The target is the lysozyme inhibitor LprI-like N-terminal domain-containing protein of Novosphingobium sp. KN65.2, and the binder is a nanobody. All the structures and binding effects described here come from computation, and none has been measured.

The target's sequence, which may cover just one domain, is: MRAKNLGILGKVNPMAEPMTNYEMKVAQGEQLAVAETQLQSVLTDLESELSSLEIEALRQVQSQWRAYRDGLRNFAMRRYDGGTNASLAGIAAALQETRRRTNELLQEISDRTIERRP

The starting nanobody is: QVQLQESGGGLVQPGGSLRLSCAASGFDSSINTMGWFRQAPGKEREFVAASWRRVRVSNYADSVKGRFTISTDNAKNTVYLQMNSLNSGDTAVYYCAASSSTNLYSTGPSDMDYWGQGTQVTVSS

Predicted structure:
């Protein structure tokens, strides 16, 4: 077998520059942080359209949702024996669910705009 | 009938700036996203930036992040693209696009419902 251009085990530095598992973990972690900021911005904008009772209800849903997302992350990690592969799977699951939730809330804002038409 | 019209393209030196405008007419309340794509000769049309009309969320292609800024004037149904620190890789026809999609992360050309006719941006060395 032709030897690969490897640095540290699990890192790949070929001349074509594919990402290592560690580099993918860092990149996905940054994407998750951006997605979380986007979710918070959407929540802030949605809350500006809600009554006090609706805000309380939404915050209860978000608390339950975060527990669900953390469960999805943990479940995805169980496919591996730990290490970088488990972390990658967990971050990916959290990222996908965070984006899905954001899109769901954007749909709620869109629906409320349509319903307010005279 | 939704119609999009770009303006503001032109010739600029490397390191320079341009501001593109896209005026929309015939919009209805189902349009959620406006944005910009670009196409260089011999290449596929690629995402540049998008903004949601109802929330303060914008997305950018990695190649333009930090240099380009998308903004909107919802009273005029107009979206802008401020392009700074331009280089030869930014030379392309820039297209305004709009979508009824509520998916913030659908940034492919096939996800857009309406397109402008494009405006040429040329960065000459």

Residues are numbered sequentially along each chain, without an antibody numbering scheme. The site is helical, with target Q38, S41 and D45 along one stretch and R99, N103, L106, Q107, I109 and T113 along another. The nanobody meets it mainly through CDR2 (W52 to N59) and CDR3 (T102 to Y105). Both chains have an N103. Every substitution is in the nanobody, and each variant is compared with the current lead, initially the starting design.

What does W52H do in CDR2, where the tryptophan packs against target L106? Predicted binding is about the same, so the lead stands. Histidine still touches L106, while binder R54 loses its contact with I109 and its hydrogen bond to T113, and binder V55 picks up I109. The smaller ring seems adequate in this setting.

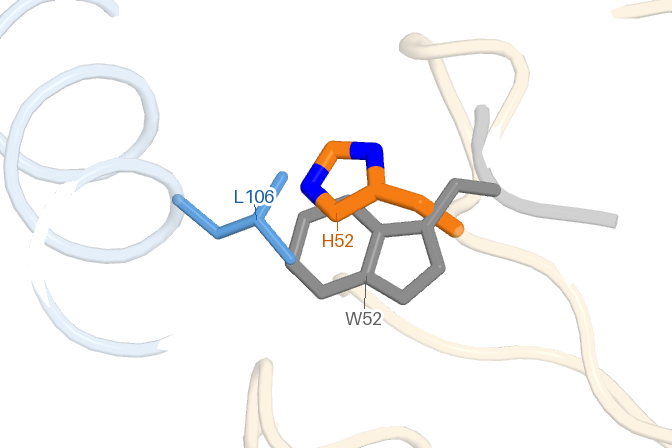
W52H is shown beside target L106, with the old side chain gray, the new one orange and target residues blue. Each close-up shows one of several predicted models, with close polar atoms joined by dashes; only those that persist from model to model count as bonds in the text.

How does L104F fare in CDR3, where leucine rests on target Q38 and hydrogen-bonds through its backbone to target N103? It ranks about level with the lead and is not kept. Phenylalanine preserves the backbone bond but packs on L106 instead of Q38. With binder R54 also loosening its hold, gains and losses may cancel.

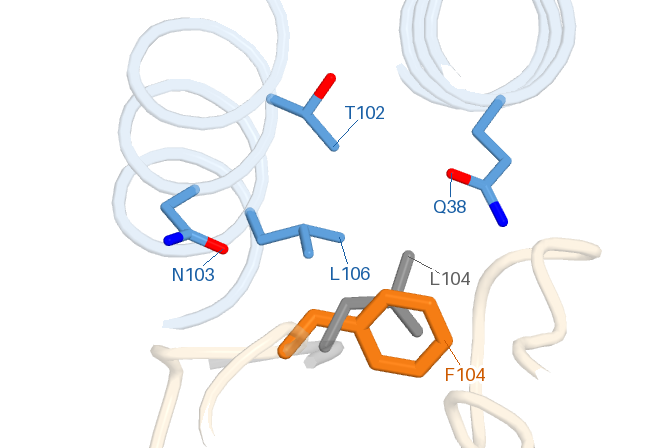
L104F is shown with target Q38, T102, N103 and L106.

What happens when R54K and Y105R come together? Binder R54 lies against target I109 and T113 and hydrogen-bonds to T113, while Y105 hydrogen-bonds to target Q38 and packs on R99 and N103. The variant is predicted to bind far worse, and no reliable pose emerges. An arginine near target R99 could be repelled, but the two substitutions cannot be separated.

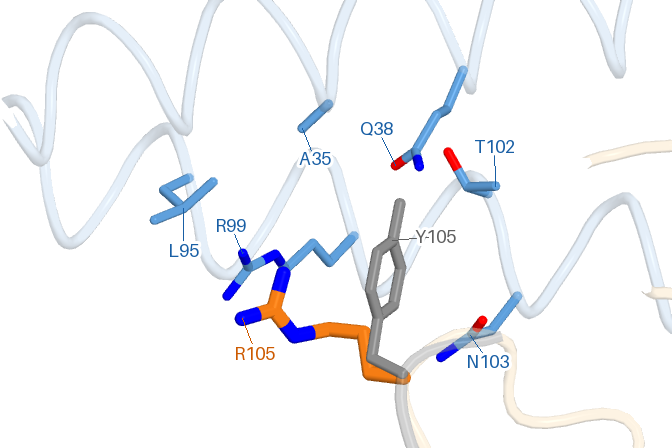
Y105R is laid onto the earlier design's pose, with target Q38, R99 and N103 among the residues drawn.

What about S29A with V57Y, given that the CDR1 serine hydrogen-bonds to target R117 and the CDR2 valine touches Q38? The pair is expected to reduce affinity. The binding geometry becomes uncertain, so contacts offer no explanation. Alanine lacks the serine's hydroxyl and tyrosine needs more room than valine, and either could matter.

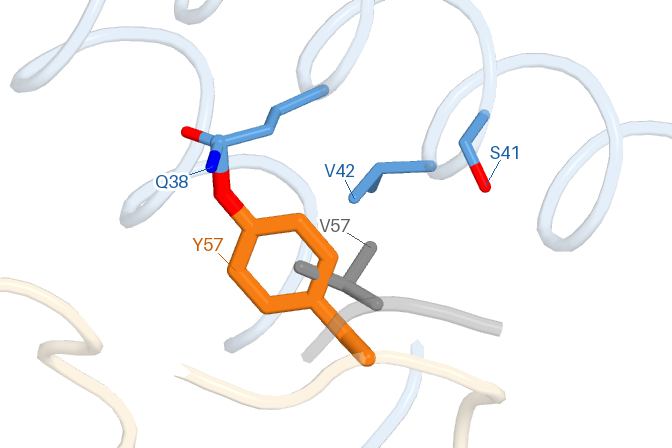
V57Y is shown with target Q38, S41 and V42.

What comes of R56T, when this CDR2 arginine forms a salt bridge with target D45 and backbone hydrogen bonds to S41 and D45? Predicted binding is stronger, and the variant becomes the current lead. Threonine bonds to D45 through both backbone and side chain, while binder V57 gains a contact with V42 and V55 takes over I109 from R54. A short hydroxyl side chain may let the loop sit more snugly, and an exposed salt bridge is often worth less than it looks.

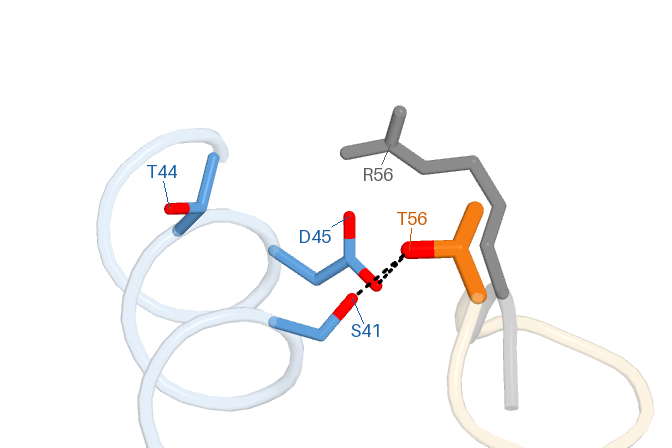
R56T is shown with target S41, T44 and D45.

With T56 in place, how does L104F behave, again replacing the leucine that touches target Q38 and bonds by its backbone to target N103? This time it ranks worse. Phenylalanine keeps both interactions and adds L106, but the nanobody shifts on the target. The larger ring may be hard to accommodate with this version of CDR2.

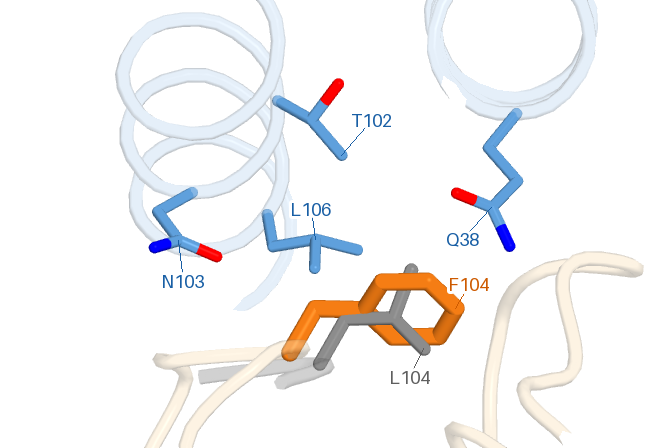
L104F in the T56 design is shown with target Q38, T102, N103 and L106.

And how does this lead respond to W52H, at the tryptophan lying on target L106? The predicted effect is negative. Histidine maintains that contact, yet binder T56 loses its hydrogen bonds to D45, and L104 its backbone bond to target N103. In this background the large ring may help position both loops.

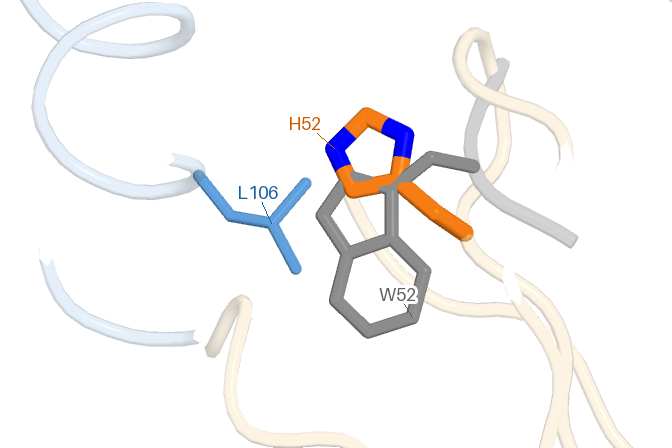
W52H in the T56 design is shown beside target L106.

What if W52H is joined by Y105F, altering both the ring on target L106 and the tyrosine that bonds to Q38 and packs on Q38, R99 and N103? Predicted binding is far weaker. Both new rings still touch the target, but phenylalanine cannot hydrogen-bond to Q38, and binder L104 again loses its backbone bond. Since W52H alone costs less, the tyrosine's hydroxyl probably contributes, though Y105F is not tested by itself.

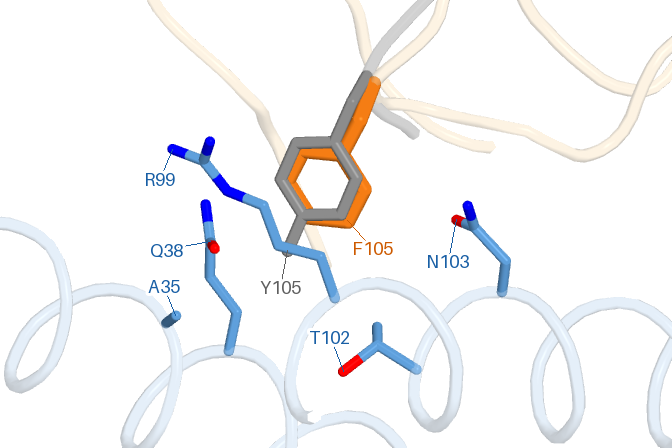
Y105F is shown with target A35, Q38, R99, T102 and N103.

Where does T102L take the design, given that this CDR3 threonine touches and hydrogen-bonds to target Q107? The variant is predicted to bind worse. Leucine packs on Q107 and S110 without the hydrogen bond. Despite some new contacts in CDR2, binder W52 leaves L106, N32 loses a bond to S110 and S58 loses a backbone bond to Q38. A bulkier, nonpolar residue against this polar patch may unsettle the wider fit.

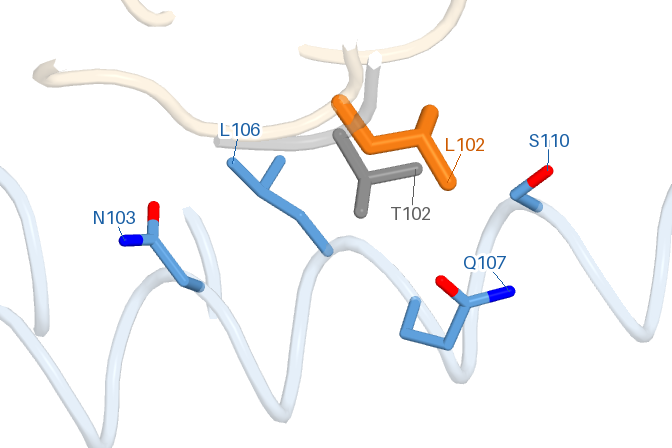
T102L is shown with target N103, L106, Q107 and S110.

What is the effect of N59G, at a CDR2 asparagine that only grazes target Q38 in the current lead? It ranks far worse, with no dependable placement on the target. So faint a contact does not explain the drop. Glycine may loosen the backbone or remove support for neighboring residues.

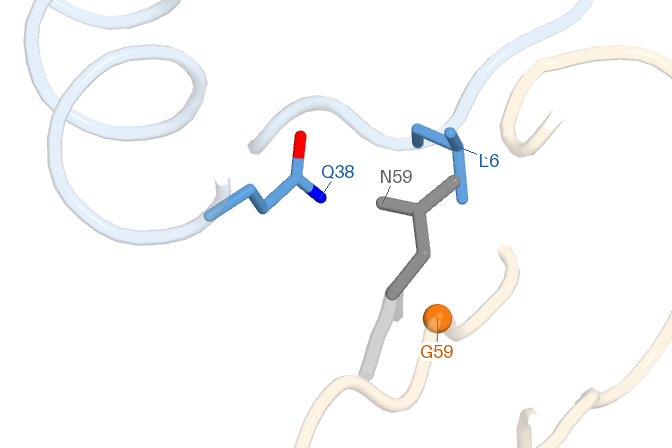
N59G is shown with target L6 and Q38.

How does Y105G turn out, replacing the tyrosine that hydrogen-bonds to target Q38 and lies against Q38, R99 and N103? It is expected to reduce affinity sharply, and the pose can no longer be trusted. Glycine supplies neither ring nor hydroxyl. As this substitution stands alone, it is the clearest sign that Y105 anchors CDR3.

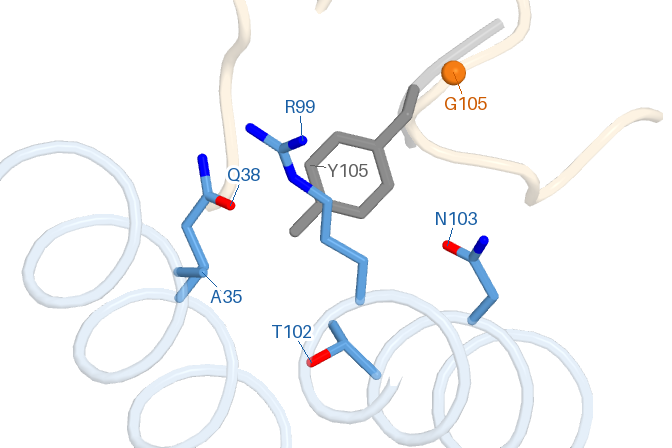
Y105G is shown with target A35, Q38, R99, T102 and N103.

What follows from W52I with V55N, where the tryptophan contacts target L106 and the valine contacts D45 and I109? The predicted effect is strongly negative. Isoleucine still reaches L106, but asparagine finds no stable partner, the pose moves, and binder T56 loses its backbone bond to D45. Either substitution, or both, may disturb the seating of CDR2.

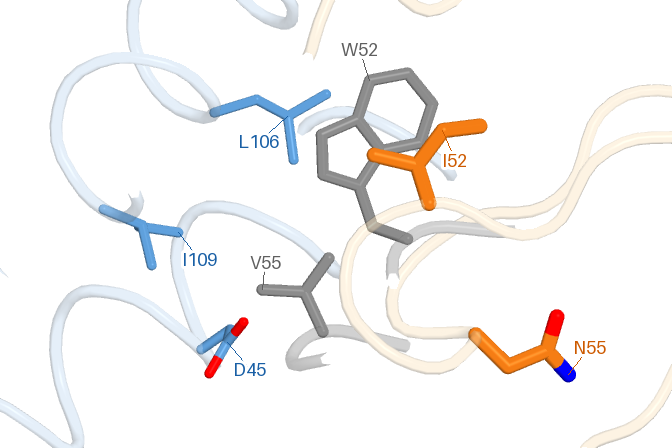
W52I and V55N are shown with target D45, L106 and I109.

What does N103Q do to the CDR3 asparagine that packs against and hydrogen-bonds to the target's own N103? Predicted binding is weaker. Glutamine makes the same kinds of contact, and the only loss is binder Y105's packing on target N103. That explains little, although the longer, more flexible side chain may fit less comfortably.

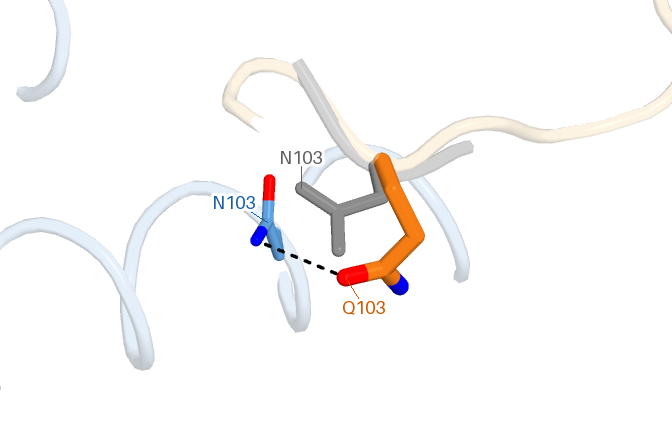
Binder N103Q is shown beside target N103.

How do V55S and S58T work together, when the valine packs on target D45 and I109 and the serine's backbone bonds to Q38? They are expected to enhance affinity, and this variant becomes the current lead. S55 gives up the packing and hydrogen-bonds to D45, T58 retains the backbone bond, and T56 now also packs on D45, while binder N32 loses its bond to S110. A hydroxyl plausibly suits the carboxylate better than valine does, and threonine may steady the strand, but neither can claim the gain alone.

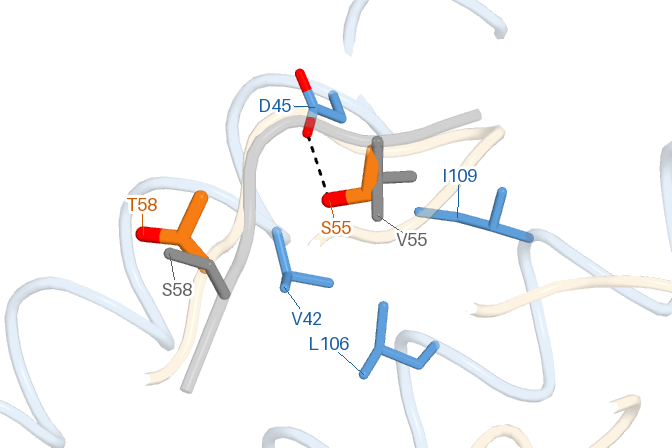
V55S and S58T are shown with target V42, D45, L106 and I109.

What does T56L make of a position where threonine packs on target D45 and bonds to it through backbone and side chain? The variant ranks far worse. Of those interactions only the backbone bond survives, and binder V57 loses contact with L106. New contacts from binder N32 and W52 evidently do not compensate. Leucine likely leaves the charged D45 short of a polar partner, which both arginine and threonine provide.

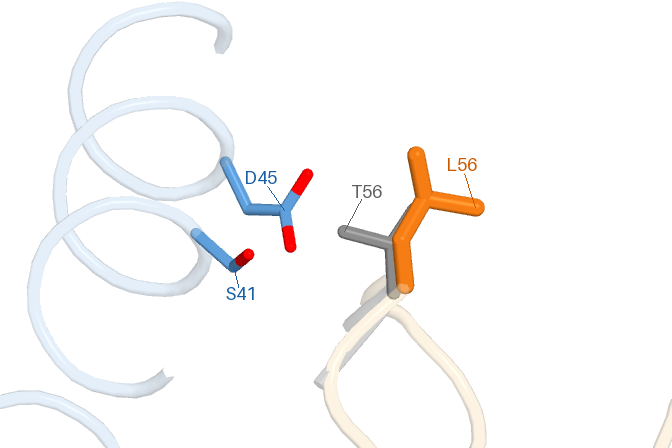
T56L is shown with target S41 and D45.

With S55, T56 and T58 present, what does L104F do at the leucine that contacts target Q38 and makes a backbone bond to target N103? It is predicted to bind better and becomes the current lead. Phenylalanine keeps the backbone bond and trades Q38 for L106, a natural hydrophobic partner. Binder W52 gains a hydrogen bond to S110 and Y105 reaches target T102, while binder T102 lets go of Q107. The same substitution is neutral or unfavorable in earlier backgrounds, so its value appears to depend on CDR2.

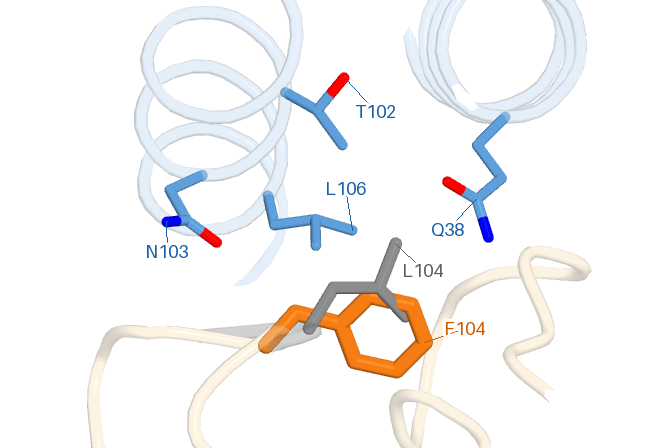
L104F in the S55, T56 and T58 design is shown with target Q38, T102, N103 and L106.

This variant, carrying V55S, R56T, S58T and L104F, is the best overall. It ranks far better than the start, and its interface is predicted with confidence.

Its sequence is: QVQLQESGGGLVQPGGSLRLSCAASGFDSSINTMGWFRQAPGKEREFVAASWRRSTVTNYADSVKGRFTISTDNAKNTVYLQMNSLNSGDTAVYYCAASSSTNFYSTGPSDMDYWGQGTQVTVSS

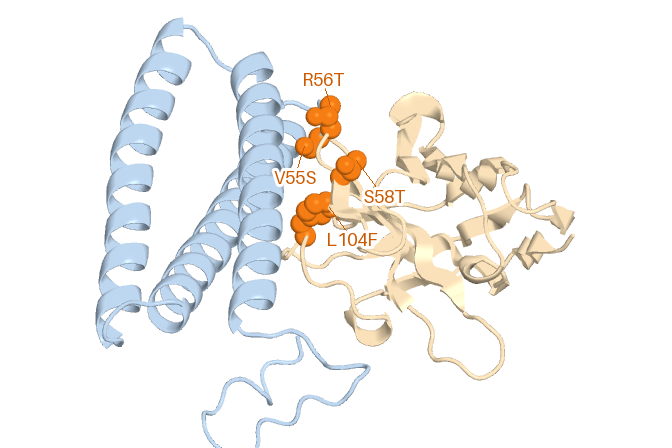
The final complex is shown with the target pale blue, the binder pale orange and the side chains that differ from the start as orange spheres.

For this target, the predictions favor small hydroxyl side chains facing D45, with threonine at binder position 56 and serine at 55, the latter alongside T58. They favor nonpolar cover for target L106, supplied by binder W52, V57 and, once CDR2 has those substitutions, F104. Binder Y105 is best kept, with its ring against target Q38, R99 and T102 and its hydroxyl bonded to Q38. Asparagine at binder 103 and the backbone at 104 pair with target N103, while the backbone at 58 holds Q38 and R54 rests on T113.

The predictions disfavor leucine at binder 56 or 102, glycine at 59 or 105 and glutamine at 103, and show no benefit from a smaller residue at 52. They also suggest judging each substitution in its setting, because what suits one loop can depend on the other.